# A minibinder for a UPF0058 family protein from Halocatena marina

Target sequence: MRKQDFIYLHGLLDRVCVVMQTRGDLSDEELTPYRTLDTSPTAVYHPKQEHEQAVKTLASILTEAIESDQSPPAHADSSRRIH

Starting binder: SVLEAFFYFSRAVRESKNPSLIYLFAAILYEAFVELDDISPRLREISRRQFEEFASHLSPEAREKLRRFLEYLREEKRARNQ

Predicted complex (target, then binder):
Amino acid sequence: MRKQDFIYLHGLLDRVCVVMQTRGDLSDEELTPYRTLDTSPTAVYHPKQEHEQAVKTLASILTEAIESDQSPPAHADSSRRIH
Amino acid sequence: SVLEAFFYFSRAVRESKNPSLIYLFAAILYEAFVELDDISPRLREISRRQFEEFASHLSPEAREKLRRFLEYLREEKRARNQ
Repeated sequence: MRKQDFIYLHGLLDRVCVVMQTRGDLSDEELTPYRTLDTSPTAVYHPKQEHEQAVKTLASILTEAIESDQSPPAHADSSRRIH
Repeated sequence: SVLEAFFYFSRAVRESKNPSLIYLFAAILYEAFVELDDISPRLREISRRQFEEFASHLSPEAREKLRRFLEYLREEKRARNQ
């Protein structure tokens, strides 16, 4: 596969990631392994190996989030019914 | 591999039964095989087949909603380029 193919797949998964975060289906903590790679889809000058790793990492994170089959807990410890 | 990871994710979206995710992924796949000219022919064909797979599982109403959404995105892209 060419570098551009990896960049394409990276951008595709990033767009899904952004929407899932916006909906609350994905937390910042879940994205830590991807964020530590520090390679965005627009970093076209980064080596193709970094884009390849970003795709594998994002795909794994997003898959796990979907397969948990549940919305993330809206709230951890507090009752939301308190006025 | 990268393609295996991508296909595993694609399967997870389809099996989630989440219409919003299915619409989103179908829209992104459609833009990829229609709009991008620098990806390999093999990856373009994979994206097209994935789009058709997702679209085939939508109701007629959902397919029409997806079609209108894609037209909106294309028209907004053209307006932005002016």

All structures and outcomes here are computed predictions of the interface, not measurements.

## The first helix and the loops

Q: Binder A5 grazes target K56 and A59, while binder I39 lies against target Y8 and hydrogen-bonds through its backbone to R2. What does A5I+I39L do?

A: Against the starting binder, our first reference (the best design so far), it is computed to be strongly unfavorable. No reliable pose emerges. Isoleucine may crowd position 5, though I39L could also be responsible.

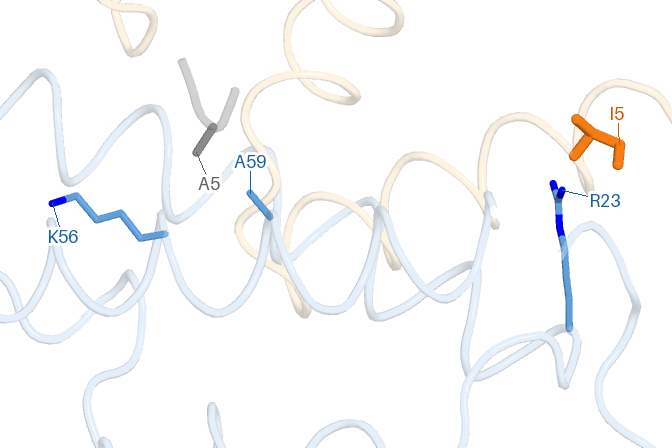
A5I on the reference pose near target K56 and A59, with the old side chain gray, the new orange and target residues blue. The close-ups each come from a single predicted structure, whose polar contacts are dashed; the text counts only contacts that most of the models share.

Q: What about V2A+S20E+L36F+L43I? V2 touches target F6, E52, V55 and K56; S20 grazes R23; L36 meets Y8; and L43 meets D5, Y8 and L9.

A: This design is computed to be favorable and becomes the reference. A2 keeps target F6 and V55, E20 has no stable partner, F36 stays on Y8, and I43 trades L9 for M1. Packing around Y8 may improve, but no mutation is isolated.

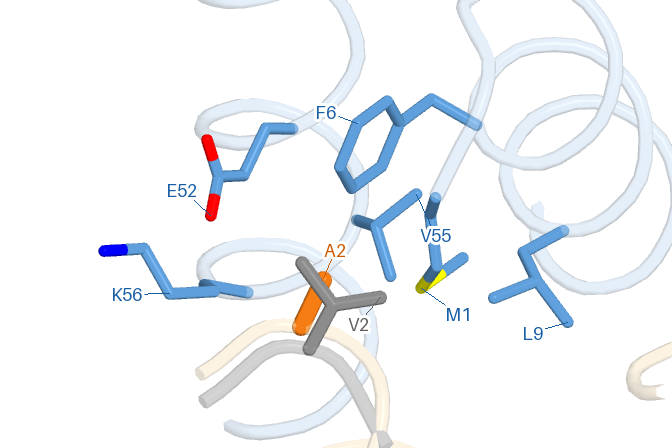
V2A beside target F6, E52, V55 and K56.

Q: N18 has no stable target contact, and F33 only brushes target Y8. How does N18D+F33L fare?

A: The pair is computed to be favorable and is carried forward. D18 forms a salt bridge with target R23, while L33 still only brushes Y8. The new charge pair is the likelier explanation.

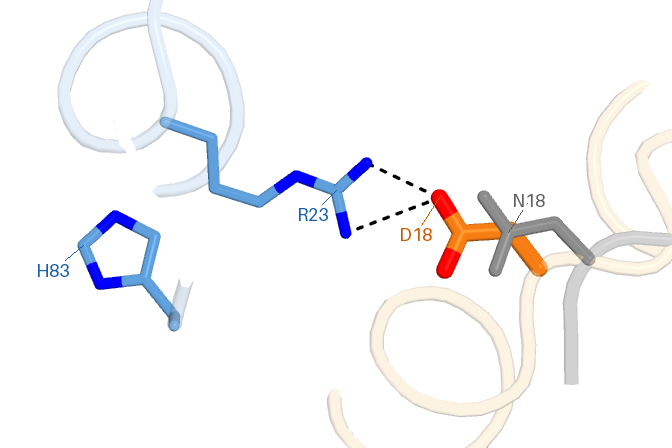
N18D with target R23 and H83.

## The second helix and its surroundings

Q: Binder Y8 grazes target T63, A32 rests on target Y8 and L12, and S59 has no stable contact. What comes of Y8R+A32G+S59P?

A: The computed effect is neutral, so the reference stays. Binder R8 still grazes T63, P59 remains free, and G32 hardly reaches target Y8. Binder F9 gains a backbone hydrogen bond to T63, but contacts lost elsewhere may offset it.

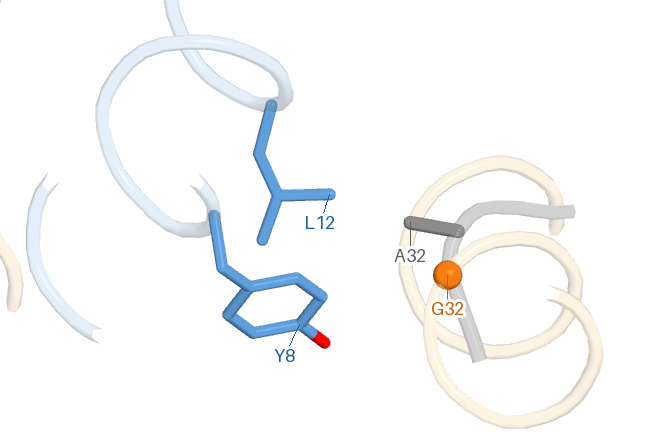
A32G beside target Y8 and L12.

Q: What happens with A12L+E20P+S40D? In the reference, A12 touches target I66, E20 now pairs with R23, and S40 hydrogen-bonds to D5 through side chain and backbone.

A: The result is computed to be highly unfavorable, with no dependable pose. Leucine could crowd target I66, proline removes a charge partner for R23, and aspartate could repel D5.

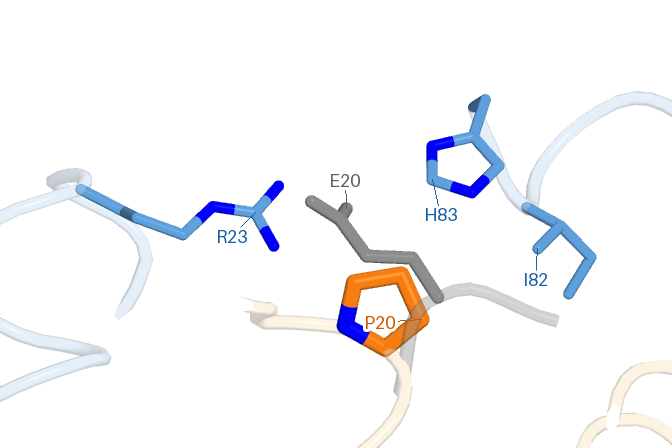
E20P near target R23, I82 and H83.

Q: L24 contacts target V19, L29 contacts target L12, and F69 has no lasting partner. What is the effect of L24A+L29A+F69Y?

A: Little change is computed, and the reference stands. A24 still reaches V19, A29 only skims target Y8 and L12, and Y69 stays unengaged. Binder F25 picks up L12 as A32 loses it, so neither leucine appears essential.

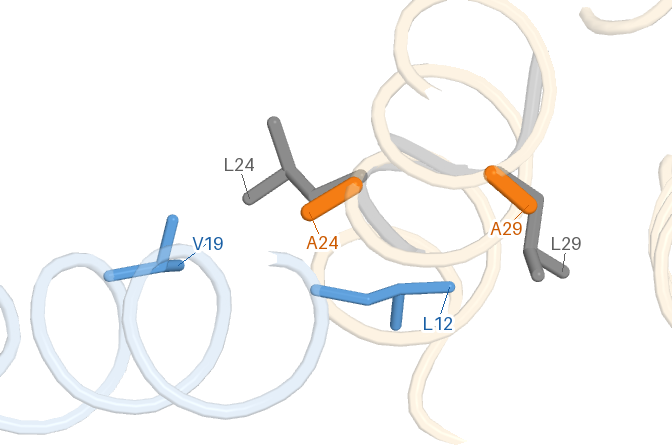
L29A and L24A with target L12 and V19.

Q: And A32G+A62D+F69Y? A32 sits on target Y8 and L12, while A62 and F69, in the fourth helix, lack stable target contacts.

A: This combination is computed to be favorable, giving a new reference. G32 scarcely touches Y8, and D62 and Y69 remain unengaged. Binder F9 gains its backbone bond to target T63, L21 reaches R23 and L24 reaches V16. The neutral A32G design made these same gains, so contacts do not explain the difference.

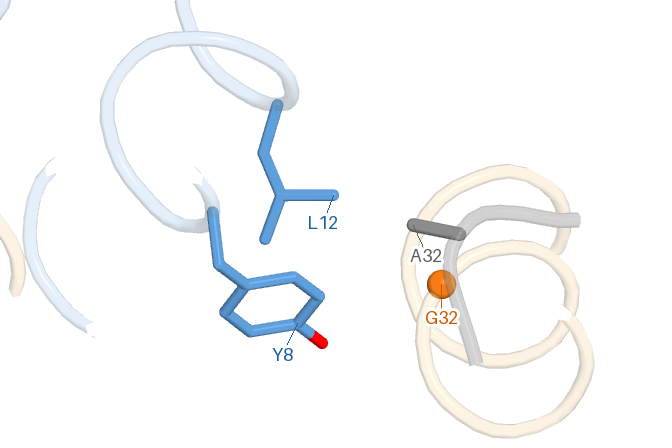
A32G next to target Y8 and L12.

Q: I28 lies on target L12 and R15, L29 skims Y8 and L12, and S47 touches and hydrogen-bonds to Y8. Where does I28A+L29A+S47G lead?

A: It is computed to be favorable, and all three mutations are kept. A28 retains both partners, and A29 makes a backbone hydrogen bond to target Y8, while G47 gives up serine's bond. Binder L24, F25 and L33 gain target R15, L12 and Y8, respectively. Smaller side chains may let the second helix settle closer.

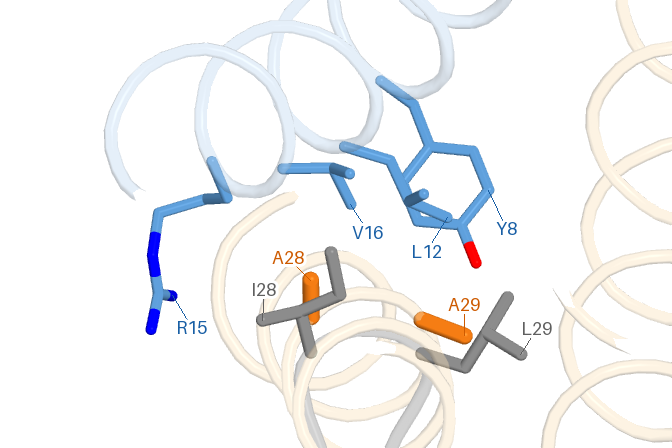
I28A and L29A facing target Y8, L12, R15 and V16.

## The edges of the interface

Q: What follows from A2V+D18N+L33R+L70Y? A2 touches target F6, V55 and K56, D18 pairs with R23, L33 rests on Y8, and L70 has no stable contact.

A: The computed outcome is sharply unfavorable. V2 adds target E52 and Y70 stays free, but N18 loses the salt bridge and R33 barely reaches Y8. The backbone bond from binder A29 to Y8 also disappears. Losses at both R23 and Y8 plausibly account for the decline.

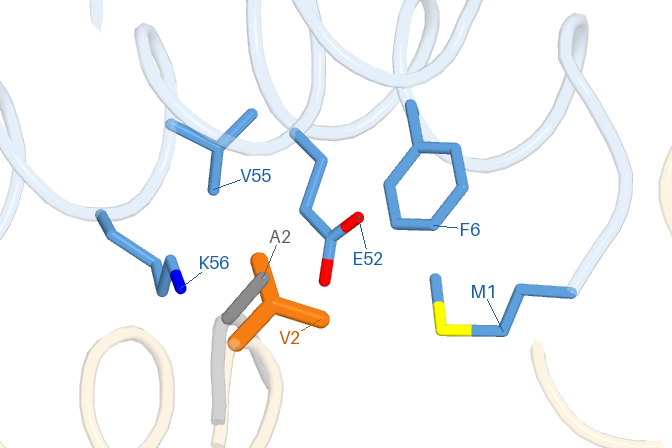
A2V among target F6, E52, V55 and K56.

Q: With A2 on target F6, V55 and K56, and A29 backbone-bonded to Y8, what does A2V+A29M do?

A: It is computed to be about neutral and is not adopted. V2 again adds target E52, and M29 keeps the bond while touching Y8 and L12; binder F9 loses A59. Extra contacts need not help, and A2V seems unlikely to explain the previous decline.

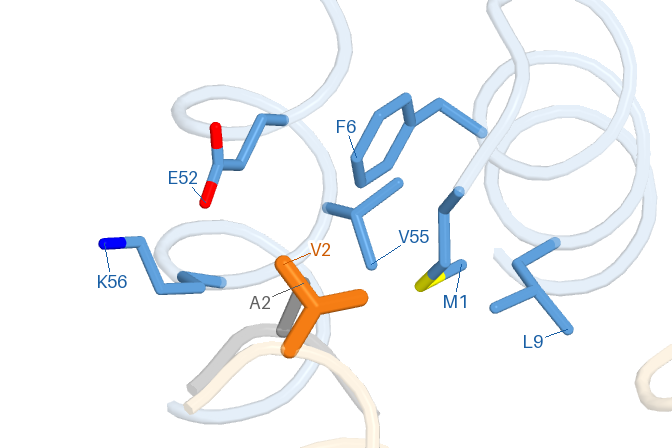
A2V with target F6, L9, E52, V55 and K56.

Q: S16 grazes target I66 and Q70, E31 forms a salt bridge with R15, and D37 grazes Q4. How does S16P+E31D+D37N compare?

A: It is computed to be far less favorable. The pose shifts, P16 and D31 have no stable partners, and N37 just brushes target R2. Binder F9 and A12 lose their links to T63. Aspartate may be too short for R15, and proline may distort the first helix.

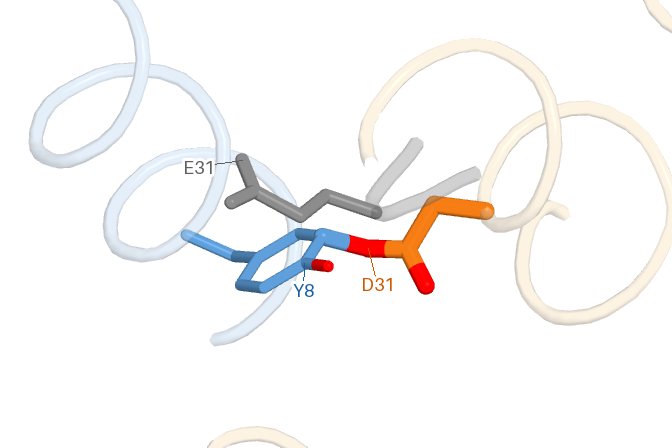
E31D near target Y8, with the reference overlaid on this design's pose.

## The hydrophobic center and its polar rim

Q: Binder F9 nestles among target L13, V16, A59, L62 and I66, with its backbone bonded to T63. S40 touches R2 and bonds to D5; I43 meets M1, D5 and Y8. What about F9K+S40M+I43H?

A: A large unfavorable effect is computed, and no trustworthy pose is found. Burying lysine in a hydrophobic pocket is probably costly, and methionine cannot replace serine's hydroxyl at target D5.

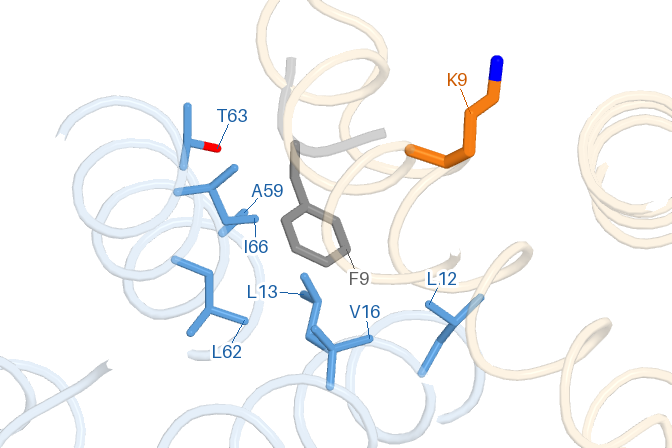
F9K on the reference pose amid target L13, V16, A59, L62 and I66.

Q: L24 covers target R15, V16 and V19, E31 pairs with R15, and L33 touches Y8. What does L24R+E31P+L33Q bring?

A: This design is computed to be very unfavorable, and its placement is uncertain. Arginine would put positive charge beside target R15 just as proline removes the balancing acid and strains the helix.

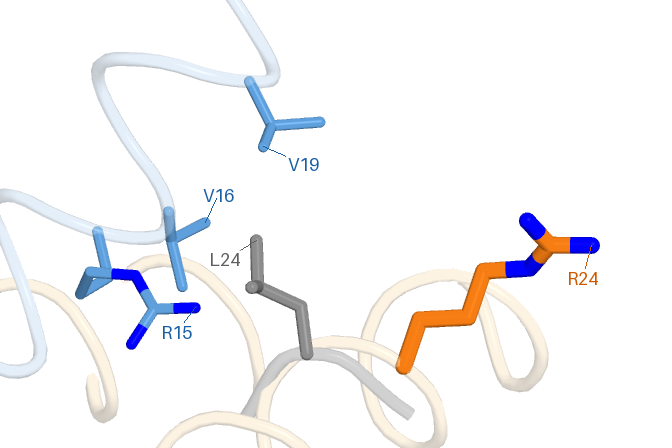
L24R on the reference pose beside target R15, V16 and V19.

Q: How about D18V+F36L+I39S? D18 pairs with target R23, F36 spans Q4, I7 and Y8, and I39 leans on Y8.

A: Together they are computed to be markedly unfavorable. V18 only skims target R23, L36 keeps just Y8, and S39 merely grazes D5. Losing both a salt bridge and hydrophobic cover around Y8 is the probable cause.

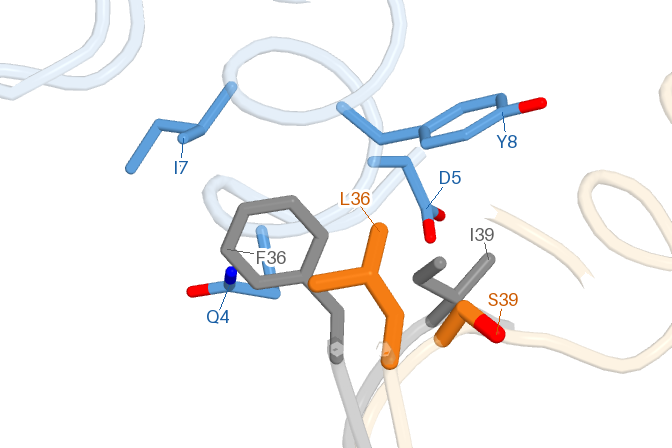
F36L and I39S with target Q4, D5, I7 and Y8.

Q: F9 fills the pocket around target L13 and L62, S16 brushes I66 and Q70, and L21 lies along R23. What results from F9D+S16D+L21M?

A: The change is computed to be heavily unfavorable, leaving no credible pose. As with lysine, a charge at binder position 9 probably suits the pocket poorly, though neither mutation was tried alone.

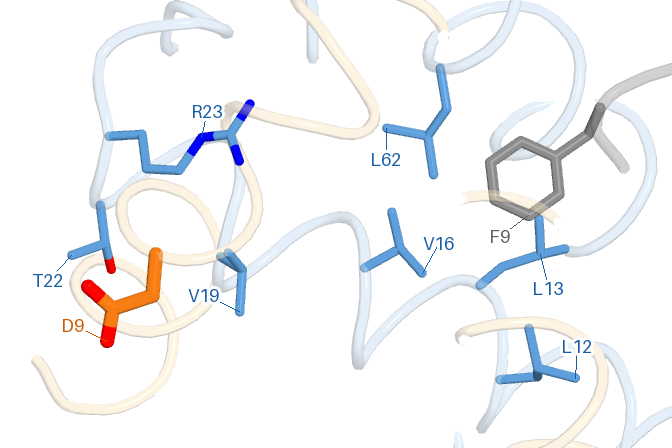
F9D on the reference pose near target L12, L13, V16 and L62.

Q: A2 contacts target F6, V55 and K56, E20 pairs with R23, and L24 meets R15, V16 and V19. What does A2P+E20S+L24F do?

A: Its computed effect is strongly unfavorable, without a well-defined pose. Serine cannot form the salt bridge, and phenylalanine may be too bulky where leucine and alanine fit. Proline's share is unclear.

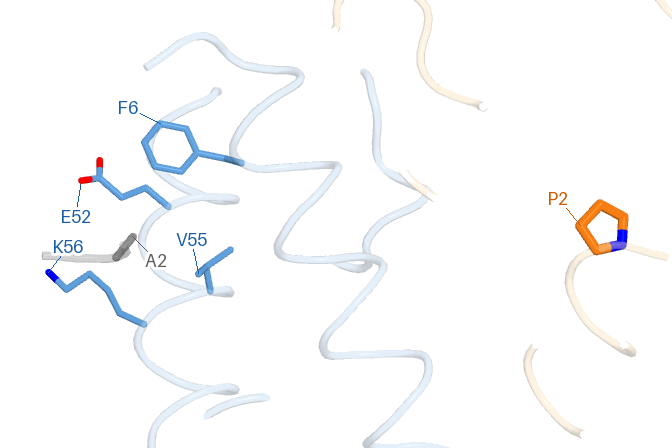
A2P on the reference pose beside target F6, E52, V55 and K56.

## What this target wants

The best design is the reference established by I28A+L29A+S47G. It is computed to be far more favorable than the start, with a confidently predicted interface.

Final binder: SALEAFFYFSRAVRESKDPELIYLFAAAAYEGLVEFDDISPRIREIGRRQFEEFASHLSPEDREKLRRYLEYLREEKRARNQ

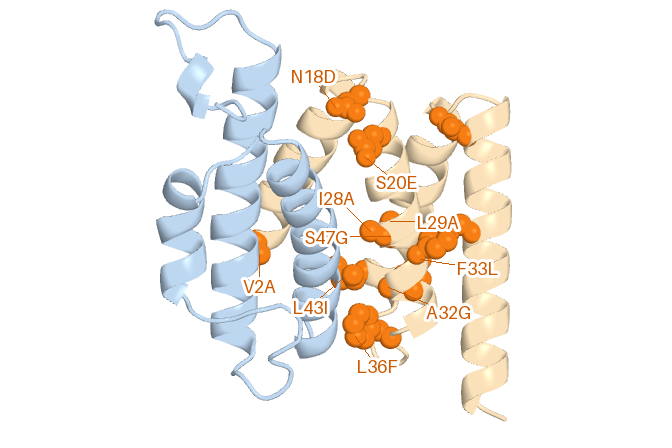
The final complex, with the target pale blue, the binder pale orange and side chains that differ from the start as orange spheres.

The predictions favor a hydrophobic center: binder F6 on target L9 and L12, F9 in the pocket around L13 and L62, and L24 and F25 beside V19 and L12. Around target Y8 they favor nonpolar L33, F36, I39 and I43. Small residues suit binder positions 12, 28, 32 and 47; alanine suffices at 2 and 29, though valine and methionine, respectively, are tolerated.

At the rim, the models favor acidic D18 and E20 for target R23, E31 for R15, D38 for R2, and the S40 hydroxyl for D5.

Since mutations came in groups, the cautions are inferences. The predictions argue against charge at binder position 9, extra bulk at 5, 12 or 24, prolines in the contacting helices, polar replacements around target Y8, and removing the acids that meet the target's arginines.